The target is a DUF2380 domain-containing protein from Methylocystis bryophila.

Target sequence: MEEQLRKACQCVALILALSTVAMRADALEPISITVLDFDYSDSSGEPQDQKAIHEARLGEFAERIRAALAGSGAYRVVAAACPATPCSAKAFAPEELFVIARRAGAKLMLFGGLHKMSTLVQWGRVELIDVDENRLLDDRHLTFRGDDEQAWRRAADYVSQKLIKQAEAKEPRQ

Starting nanobody binder, numbered sequentially along the chain: QVQLVESGGGLVQAGGSLRLSCAASGSVRKFWVYGWYRQAPGKQRELVAAIPGNGSTIYADSVKGRFTLSRDNAKNTVYLQMNSLKPEDTAVYYCNVYNFRDYWGQGTQVTVSS

Modelled complex:
């Protein structure tokens, strides 16, 4: 039984490798990307404390992007090993984030934040960085209405689709 | 760090105009979000207008059509042109710059008399 399971695992790994070759040339691999934690600020002036809700949604926002990129086949999502959480632009200097991304083996780094500007209006900014060249590849701004889970999911899907489309349109090189 | 210097506030009659300025210095970049907020006595601070790095401006419904936000990236300065002022526009106006952190000016008083 253990021998059959090992052979089945090897066959599954081989099938997956053949699937990726069938979709892309064997010499081309998915681009490694680390999706850092996102930052959040709330300048809406609302009196109710929404910090815990927004922190949870922010985590789900990041995880949804990671899942979409990993499922696309265009990216390999690699985890960053950070000395503290959140692993974000607010928490670390840019130079520290680059070191963290290099240690993760990432060619690309994605980071950003969301800003609740008013009761209903959210603004977001997401930056795609070439880690080796320390070069900004894309600086995407978005505005969306709604401070609820569905609005935040749609925002994450928008970011993911733009990144996937960008990778499919041309070979990312930095 | 970022420092913000506001100017242009004052007293004006209803129907009048004022132009607020906010000069940003320090480590600022053109793609940061610049905005104006206001707080009247006893009220919550509210967004007036914001301009992200792509140039698409956002306005509160209460000021849309009367206020115009613009920016001069060469001077790292944003302007709020306030026309057709009403007594309800009376507030302390705060400049804001956002790049994953909020930076605030000290505020400038705008008073609109009847």
């Amino acid at each position: 039984m253990e021998e059959q399971l090992r052979k089945a695992c090897q066959c599954v790994a081989l099938i997956l490798a053949l699937s990726t070759v069938a979709m892309r040339a064997d010499a081309l691999e998915p681009i490694s990307i680390t999706v850092l934690d996102f930052d959040y600020s709330d300048s809406s002036g609302e009196p109710q404390d929404q910090k815990a809700i927004h922190e949870a949604r922010l985590g789900e926002f990041a995880e949804r992007i990671r899942a979409a990129l990993a499922g696309s086949g265009a990216y390999r999502v690699v985890a960053a090993a950070c000395p503290a959480t959140p692993c974000s632009a607010k928490a670390f200097a840019p130079e520290e984030l680059f070191v963290i991304a290099r240690r993760a083996g990432a060619k690309l780094m994605l980071f950003g934040g969301l800003h609740k500007m008013s009761t209903l209006v959210q603004w977001g900014r997401v930056e795609l960085i070439d880690v080796d060249e320390n070069r900004l590849l894309d600086d995407r701004h978005l505005t969306f209405r709604g401070d609820d889970e569905q609005a935040w999911r749609r925002a994450a899907d928008y970011v993911s689709q733009k990144l996937i489309k960008q990778a499919e349109a041309k070979e990312p090189r930095q | 760090q970022v420092q913000l210097v506001e100017s242009g506030g004052g007293l004006v009659q209803a129907g009048g105009s004022l132009r607020l300025s906010c000069a940003a210095s320090g480590s600022v970049r053109k793609f940061w979000v610049y905005g104006w907020y206001r707080q009247a006595p006893g009220k919550q601070r509210e967004l007036v207008a914001a301009i992200p790095g792509n140039g698409s401006t956002i306005y509160a419904d209460s000021v849309k059509g009367r206020f115009t936000l613009s920016r001069d990236n060469a001077k790292n300065t944003v302007y709020l042109q306030m026309n057709s002022l009403k007594p309800e526009d009376t507030a302390v106006y705060y400049c804001n710059v956002y790049n994953f952190r909020d930076y605030w000016g000290q505020g400038t008083q705008v008073t609109v008399s009847s």

All structures and binding effects here are model predictions, and experiments might show something different.

The first trial makes two swaps in the binder, A50T in CDR2 and N96W in CDR3. Ala50 only grazes the target's Met117, and Asn96 its His115. By the model, the variant is less likely to bind than the starting design. It has no reliable pose, so any crowding by the larger side chains is conjecture. The starting design remains the template, the best design so far, on which the next trial builds.

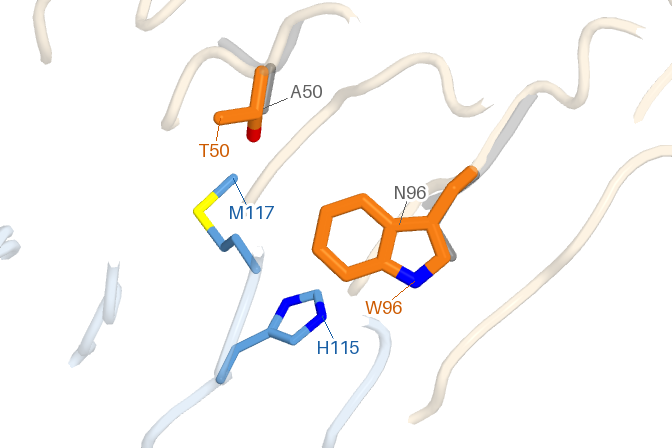
A50T and N96W laid onto the earlier pose, with old side chains gray, new ones orange, and target His115 and Met117 blue. Dashes in these pictures mark polar contacts in a single prediction; the text counts only contacts that most of the models share.

Trial 2, R101W, replaces a CDR3 arginine that rests against the target's Lys90 and hydrogen-bonds to its backbone. The model rates this variant less likely to bind, and cannot place it with confidence. A rigid indole may be unable to reach the backbone as the flexible arginine does. Arg101 stays.

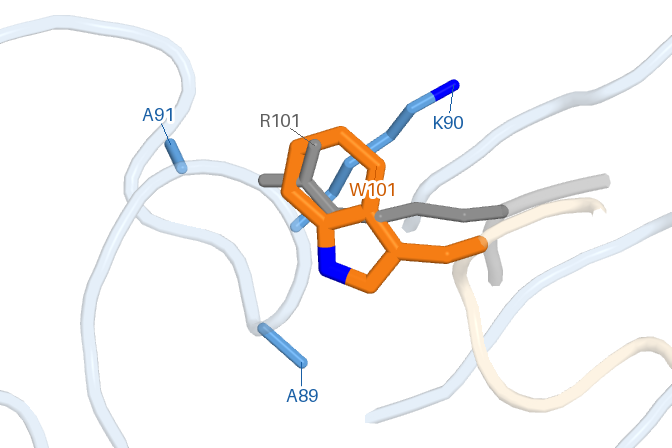
R101W beside target Ala89, Lys90 and Ala91.

Trial 3 pairs P52R with N54D in CDR2. Pro52 lies against the target's Trp123 and His141, and Asn54 also meets His141. The result is far more likely to bind, by the model. Arg52 keeps the Trp123 contact and adds hydrogen bonds to the target's Thr143 and the backbone of Leu142, while Asp54 stays on His141. Elsewhere, binder Ala50 and Ile58 settle against Trp123, although binder Tyr98 loses that ring and its bond to the target's Leu114 backbone. Arginine's long reach and polar tip plausibly suit this strand, but the trial cannot divide the credit. Both swaps enter the template.

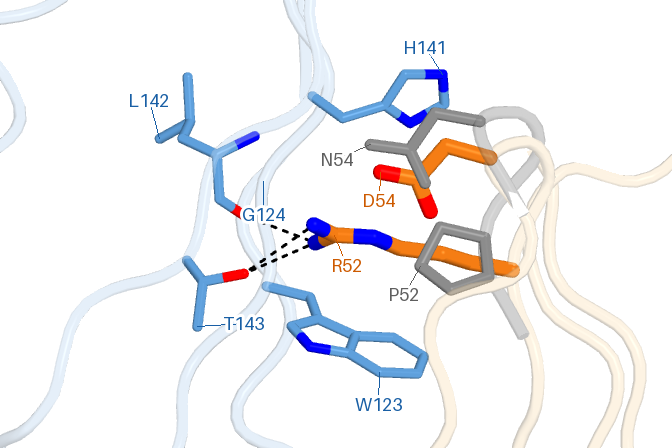
P52R and N54D with target Trp123, His141, Leu142 and Thr143.

In trial 4, CDR2 receives I51K and R52T. Ile51 has only a glancing contact with the target's Trp123, whereas Arg52 lies on that ring and bonds to Leu142 and Thr143. Binding becomes far less likely in the model, and no dependable pose emerges. Threonine is probably too short to replace arginine's bonds, and a lysine at 51 could also disturb the binder's own packing.

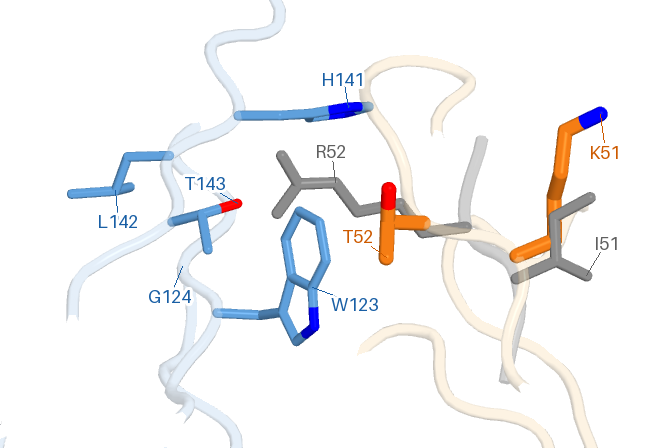
I51K and R52T near target Trp123, Leu142 and Thr143.

Trial 5 makes the CDR3 swap Y98W, where the tyrosine sits against the target's Ser41 and His115. The model finds the variant more likely to bind. Trp98 keeps His115, extends to the target's Gly113 and Arg125, and hydrogen-bonds to Ser41, a partner with which binder Asp102 loses its own bond. In the framework, Tyr37 trades a bond to target Ser43 for one to the Met117 backbone. The broader indole seems to cover these strands better while still offering a hydrogen-bond donor. Y98W is carried forward.

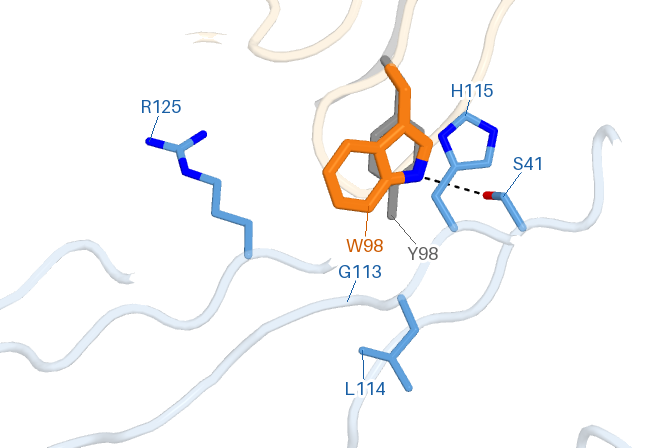
Y98W among target Ser41, Gly113, His115 and Arg125.

Trial 6 is R52L alone, replacing the arginine that spans the target's Trp123, Leu142 and Thr143. By the model, this design is far less likely to bind. Leu52 touches the target's Met117 and Trp123 but makes none of the hydrogen bonds, and binder Ala50 and Ile58 come away from Trp123. Hydrophobic contact alone appears insufficient here, so the template keeps Arg52.

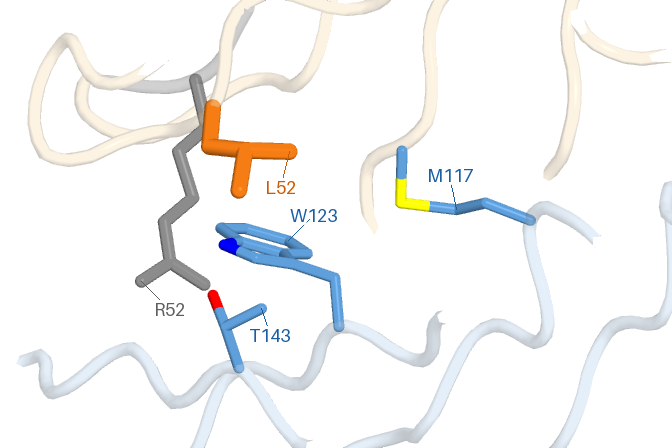
R52L with target Met117, Trp123 and Thr143, the old binder laid onto the new pose.

Trial 7 combines R52M with D102S in CDR3. Arg52 has the same partners as before, and Asp102 just brushes the target's Ser41 and Ser43. The pair leaves the nanobody far less likely to bind, according to the model. Met52, like leucine, lies on target Met117 and Trp123 without bonding to Leu142 or Thr143, and Ser102 hardly reaches the target. The missing arginine bonds are a likely cause, though D102S may contribute.

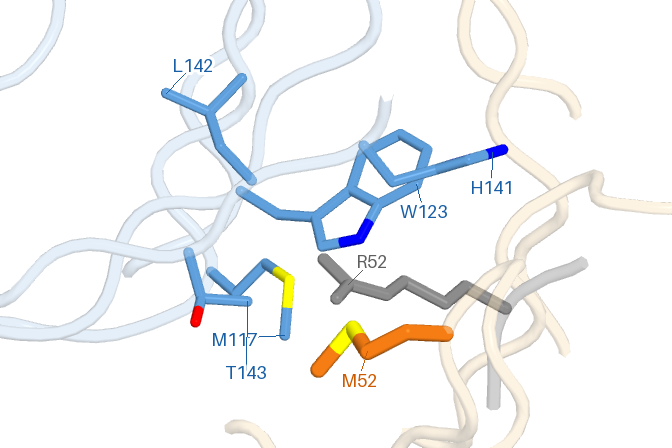
R52M with target Met117, Trp123, Leu142 and Thr143.

Trial 8 introduces I51Y in CDR2 and N99W in CDR3. Ile51 skims the target's Trp123, and Asn99 hydrogen-bonds to its Arg125. The model judges the variant far less likely to bind and gives it no trustworthy pose. Tryptophan lacks the side-chain oxygen with which asparagine can accept a bond from arginine, which may matter, but either new ring could also be too bulky.

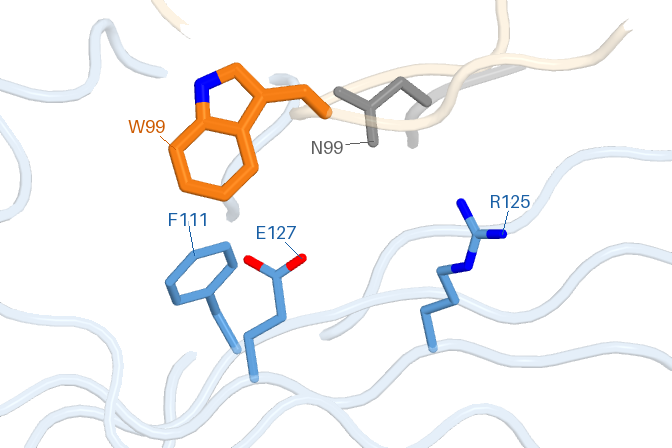
N99W near target Phe111, Arg125 and Glu127.

Trial 9 brings W32M to CDR1 and G53Y to CDR2. Trp32 lies across the target's Arg125, Asp139 and His141, while Gly53 scarcely meets His141. This variant is less likely to bind, by the model. Met32 retains Arg125 and His141 but loses Asp139, Tyr53 adds no substantial contact, and binder Tyr37 loses its bond to the target's Met117 backbone. Reduced coverage at 32 is one possible reason, and the loss of glycine's flexibility is another.

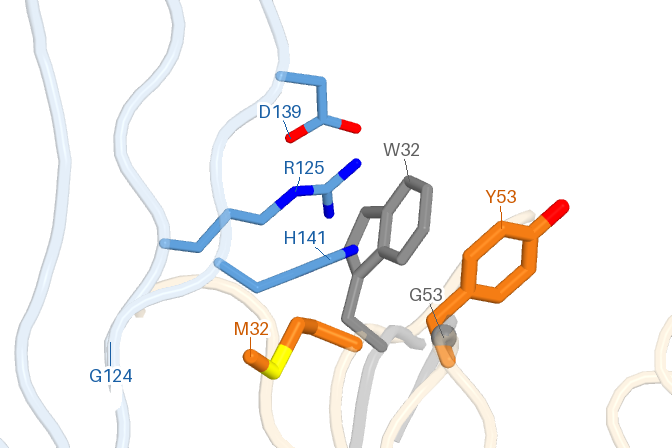
W32M and G53Y with target Arg125, Asp139 and His141.

Trial 10, W98M, replaces the indole that bonds to the target's Ser41 and covers Gly113, His115 and Arg125. In the model, binding is now less likely. Met98 keeps only His115, and new contacts from binder Arg29 to target Ala89, Phe92 and Pro94 evidently do not compensate. Together with the tyrosine comparison, this suggests that position 98 benefits from a broad ring able to bond to Ser41.

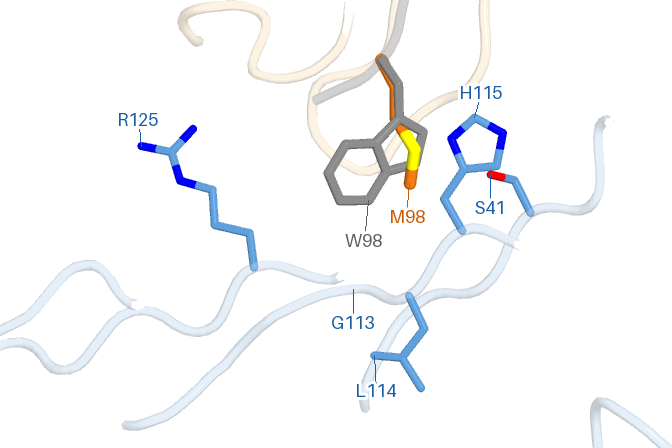
W98M among target Ser41, Gly113, His115 and Arg125.

Trial 11 makes F100L in CDR3. Phe100 nestles against the target's Ala89, Phe111, Gly112, Gly113 and Arg125. The model considers the leucine variant far less likely to bind. Leu100 holds only Phe111 and Gly112, and binder Val33, Tyr37 and Leu47 lose contacts at target Met117 and Ser118. Glycines leave a strand's backbone exposed, and a flat ring probably fits that surface better than a branched chain.

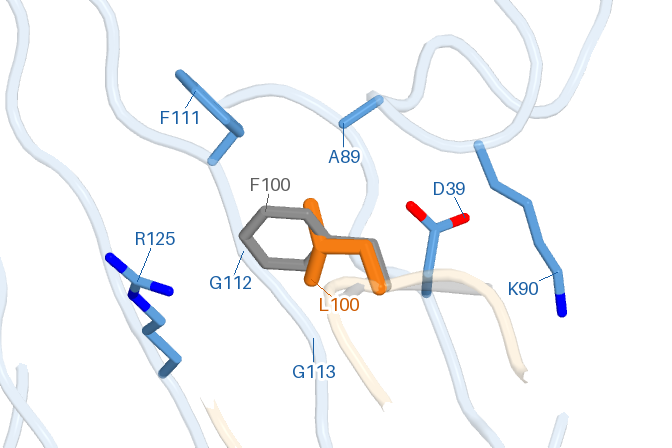
F100L with target Ala89, Phe111, Gly112, Gly113 and Arg125.

In trial 12, the swaps are D54Y and S56T, both in CDR2. Asp54 rests on the target's His141, and Ser56 is at the fringe of its Trp123. Together they make binding far less likely, by the model. The pose is too uncertain for contacts to explain the result, and neither swap can be singled out.

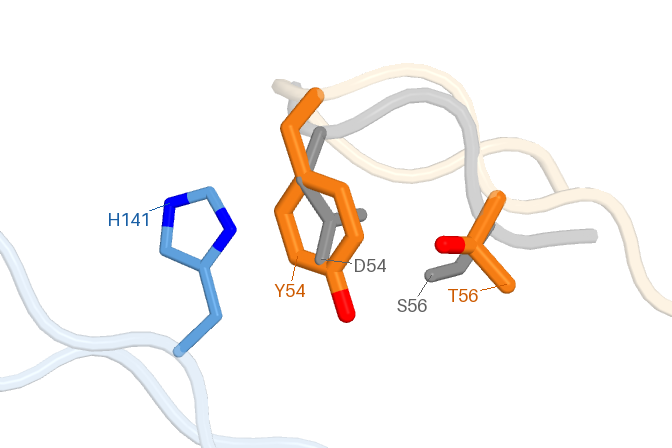
D54Y and S56T laid onto the earlier pose, beside target His141.

Trial 13, V33Y, enlarges a CDR1 residue that touches the target's Met117 and Trp123. The model finds the variant about as likely to bind as the template. Tyr33 lies on the target's His115 and Trp123 and hydrogen-bonds to the backbone of Gly124 and Arg125. However, it gives up Met117, and binder Trp32 loses Arg125, so gains and losses may cancel. Val33 is retained.

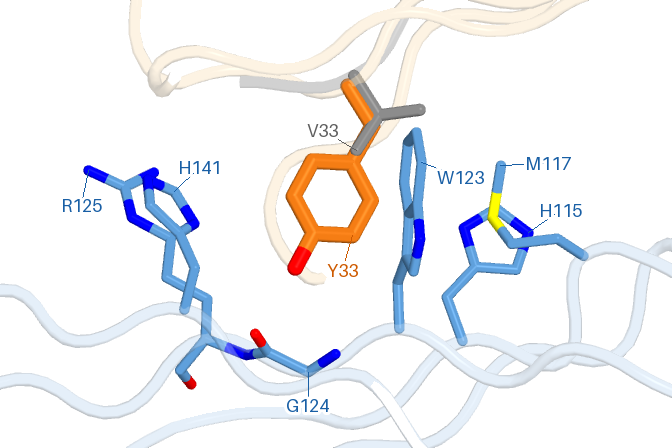
V33Y with target His115, Met117, Trp123, Gly124 and Arg125.

Trial 14 applies T57D to a CDR2 threonine in marginal contact with the target's Trp123. The modelled likelihood of binding is essentially unchanged. Asp57 is just as peripheral, which probably explains why the added charge is tolerated. The template keeps Thr57.

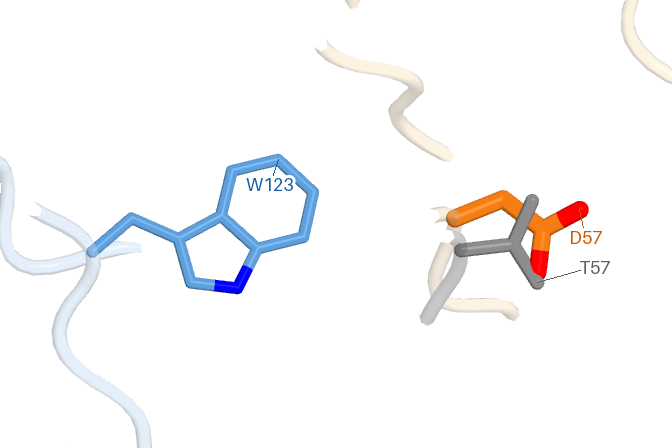
T57D beside target Trp123.

Trial 15, R52Y, puts an aromatic ring where arginine lies on the target's Trp123 and bonds to Leu142 and Thr143. The design is far less likely to bind, by the model. Tyr52 preserves only the Trp123 contact, and binder Asp54 slips off target His141. Although tyrosine has a hydroxyl, it apparently lacks the geometry to reproduce arginine's bonds.

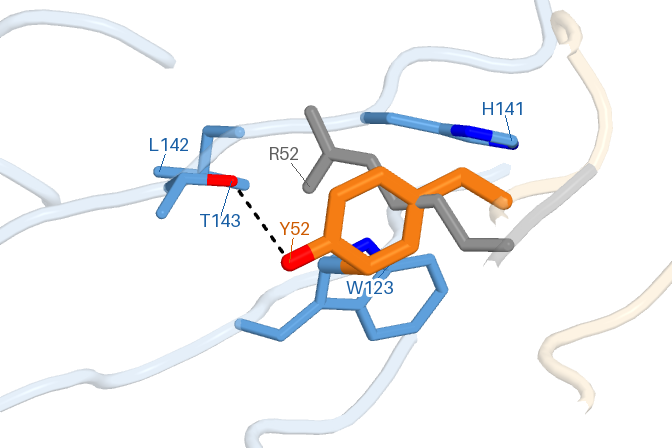
R52Y with target Trp123, His141, Leu142 and Thr143.

Trial 16 is D102E in CDR3, where the aspartate only lightly touches the target's Ser41 and Ser43. By the model, the swap makes the nanobody more likely to bind. Glu102 rests against Ser41 and hydrogen-bonds to Ser43. Since the charge is unchanged, the benefit probably comes from the extra methylene, which brings the carboxylate within reach. D102E joins the template.

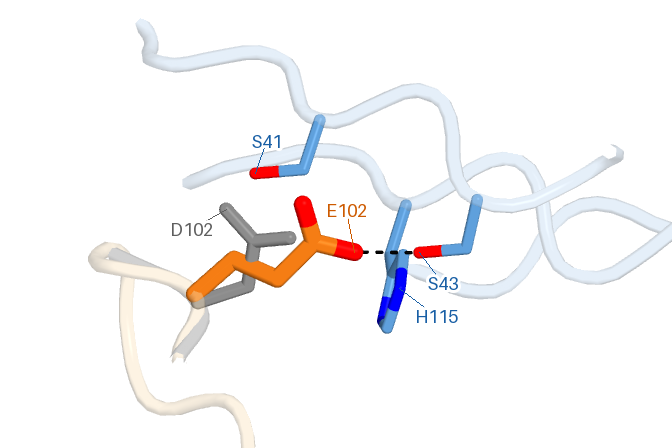
D102E with target Ser41, Ser43 and His115.

Trial 17, F100I, replaces the CDR3 ring that contacts the target's Ala89, Phe111, Gly112, Gly113 and Arg125. The model rates this variant far less likely to bind. Ile100 keeps only Gly112 from that set and picks up target Asp39. As with leucine, a branched aliphatic chain seems a poor substitute for a flat ring, and Phe100 stays.

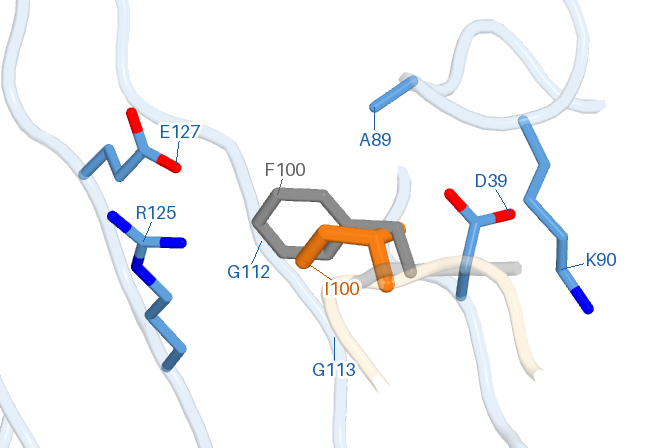
F100I with target Asp39, Ala89, Gly112, Gly113 and Arg125.

The best design overall carries P52R, N54D, Y98W and D102E. By the model, it is far more likely to bind than the starting design, and its interface is predicted with confidence.

Final sequence: QVQLVESGGGLVQAGGSLRLSCAASGSVRKFWVYGWYRQAPGKQRELVAAIRGDGSTIYADSVKGRFTLSRDNAKNTVYLQMNSLKPEDTAVYYCNVWNFREYWGQGTQVTVSS

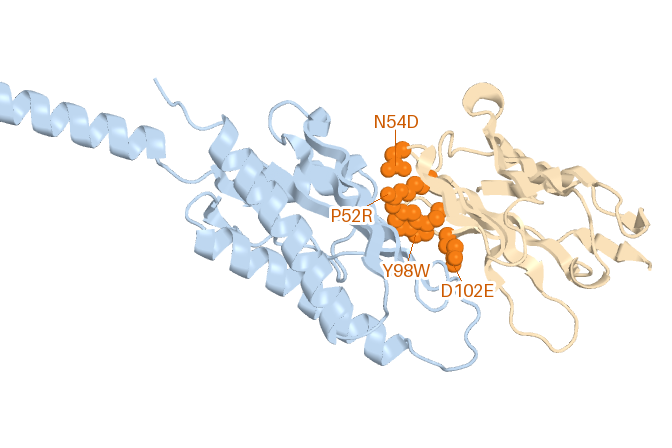
The whole final complex, with the target pale blue, the binder pale orange, and side chains that differ from the start as orange spheres.

Against this target, the predictions favor a binder that lays aromatic rings on the strands and reaches nearby hydrogen-bond partners with long polar side chains. The clearest preferences are arginine at binder position 52, lying on target Trp123 while bonding to Leu142 and Thr143, and phenylalanine at 100, covering the target's surface around Gly112 and Gly113. Tryptophan is favored at 98, where it spans target Ser41, His115 and Arg125, and glutamate at 102, where it reaches target Ser43.

Binder Arg101, on the target's Lys90, also looks worth keeping. So do Trp32, Asp54 and Asn99, although the evidence for them comes only from paired swaps. The framework's Tyr37, Gln44, Arg45, Leu47 and Trp104 meet the target's loops around Ser43 and Met117, but their preferences are untested. Tyrosine at binder position 33 and aspartate at 57 are tolerated without predicted gain.

The predictions disfavor hydrophobic or aromatic replacements at 52, branched aliphatic chains at 100, methionine at 98 and tryptophan at 101. More broadly, they argue against adding bulk at the expense of a well-placed polar side chain.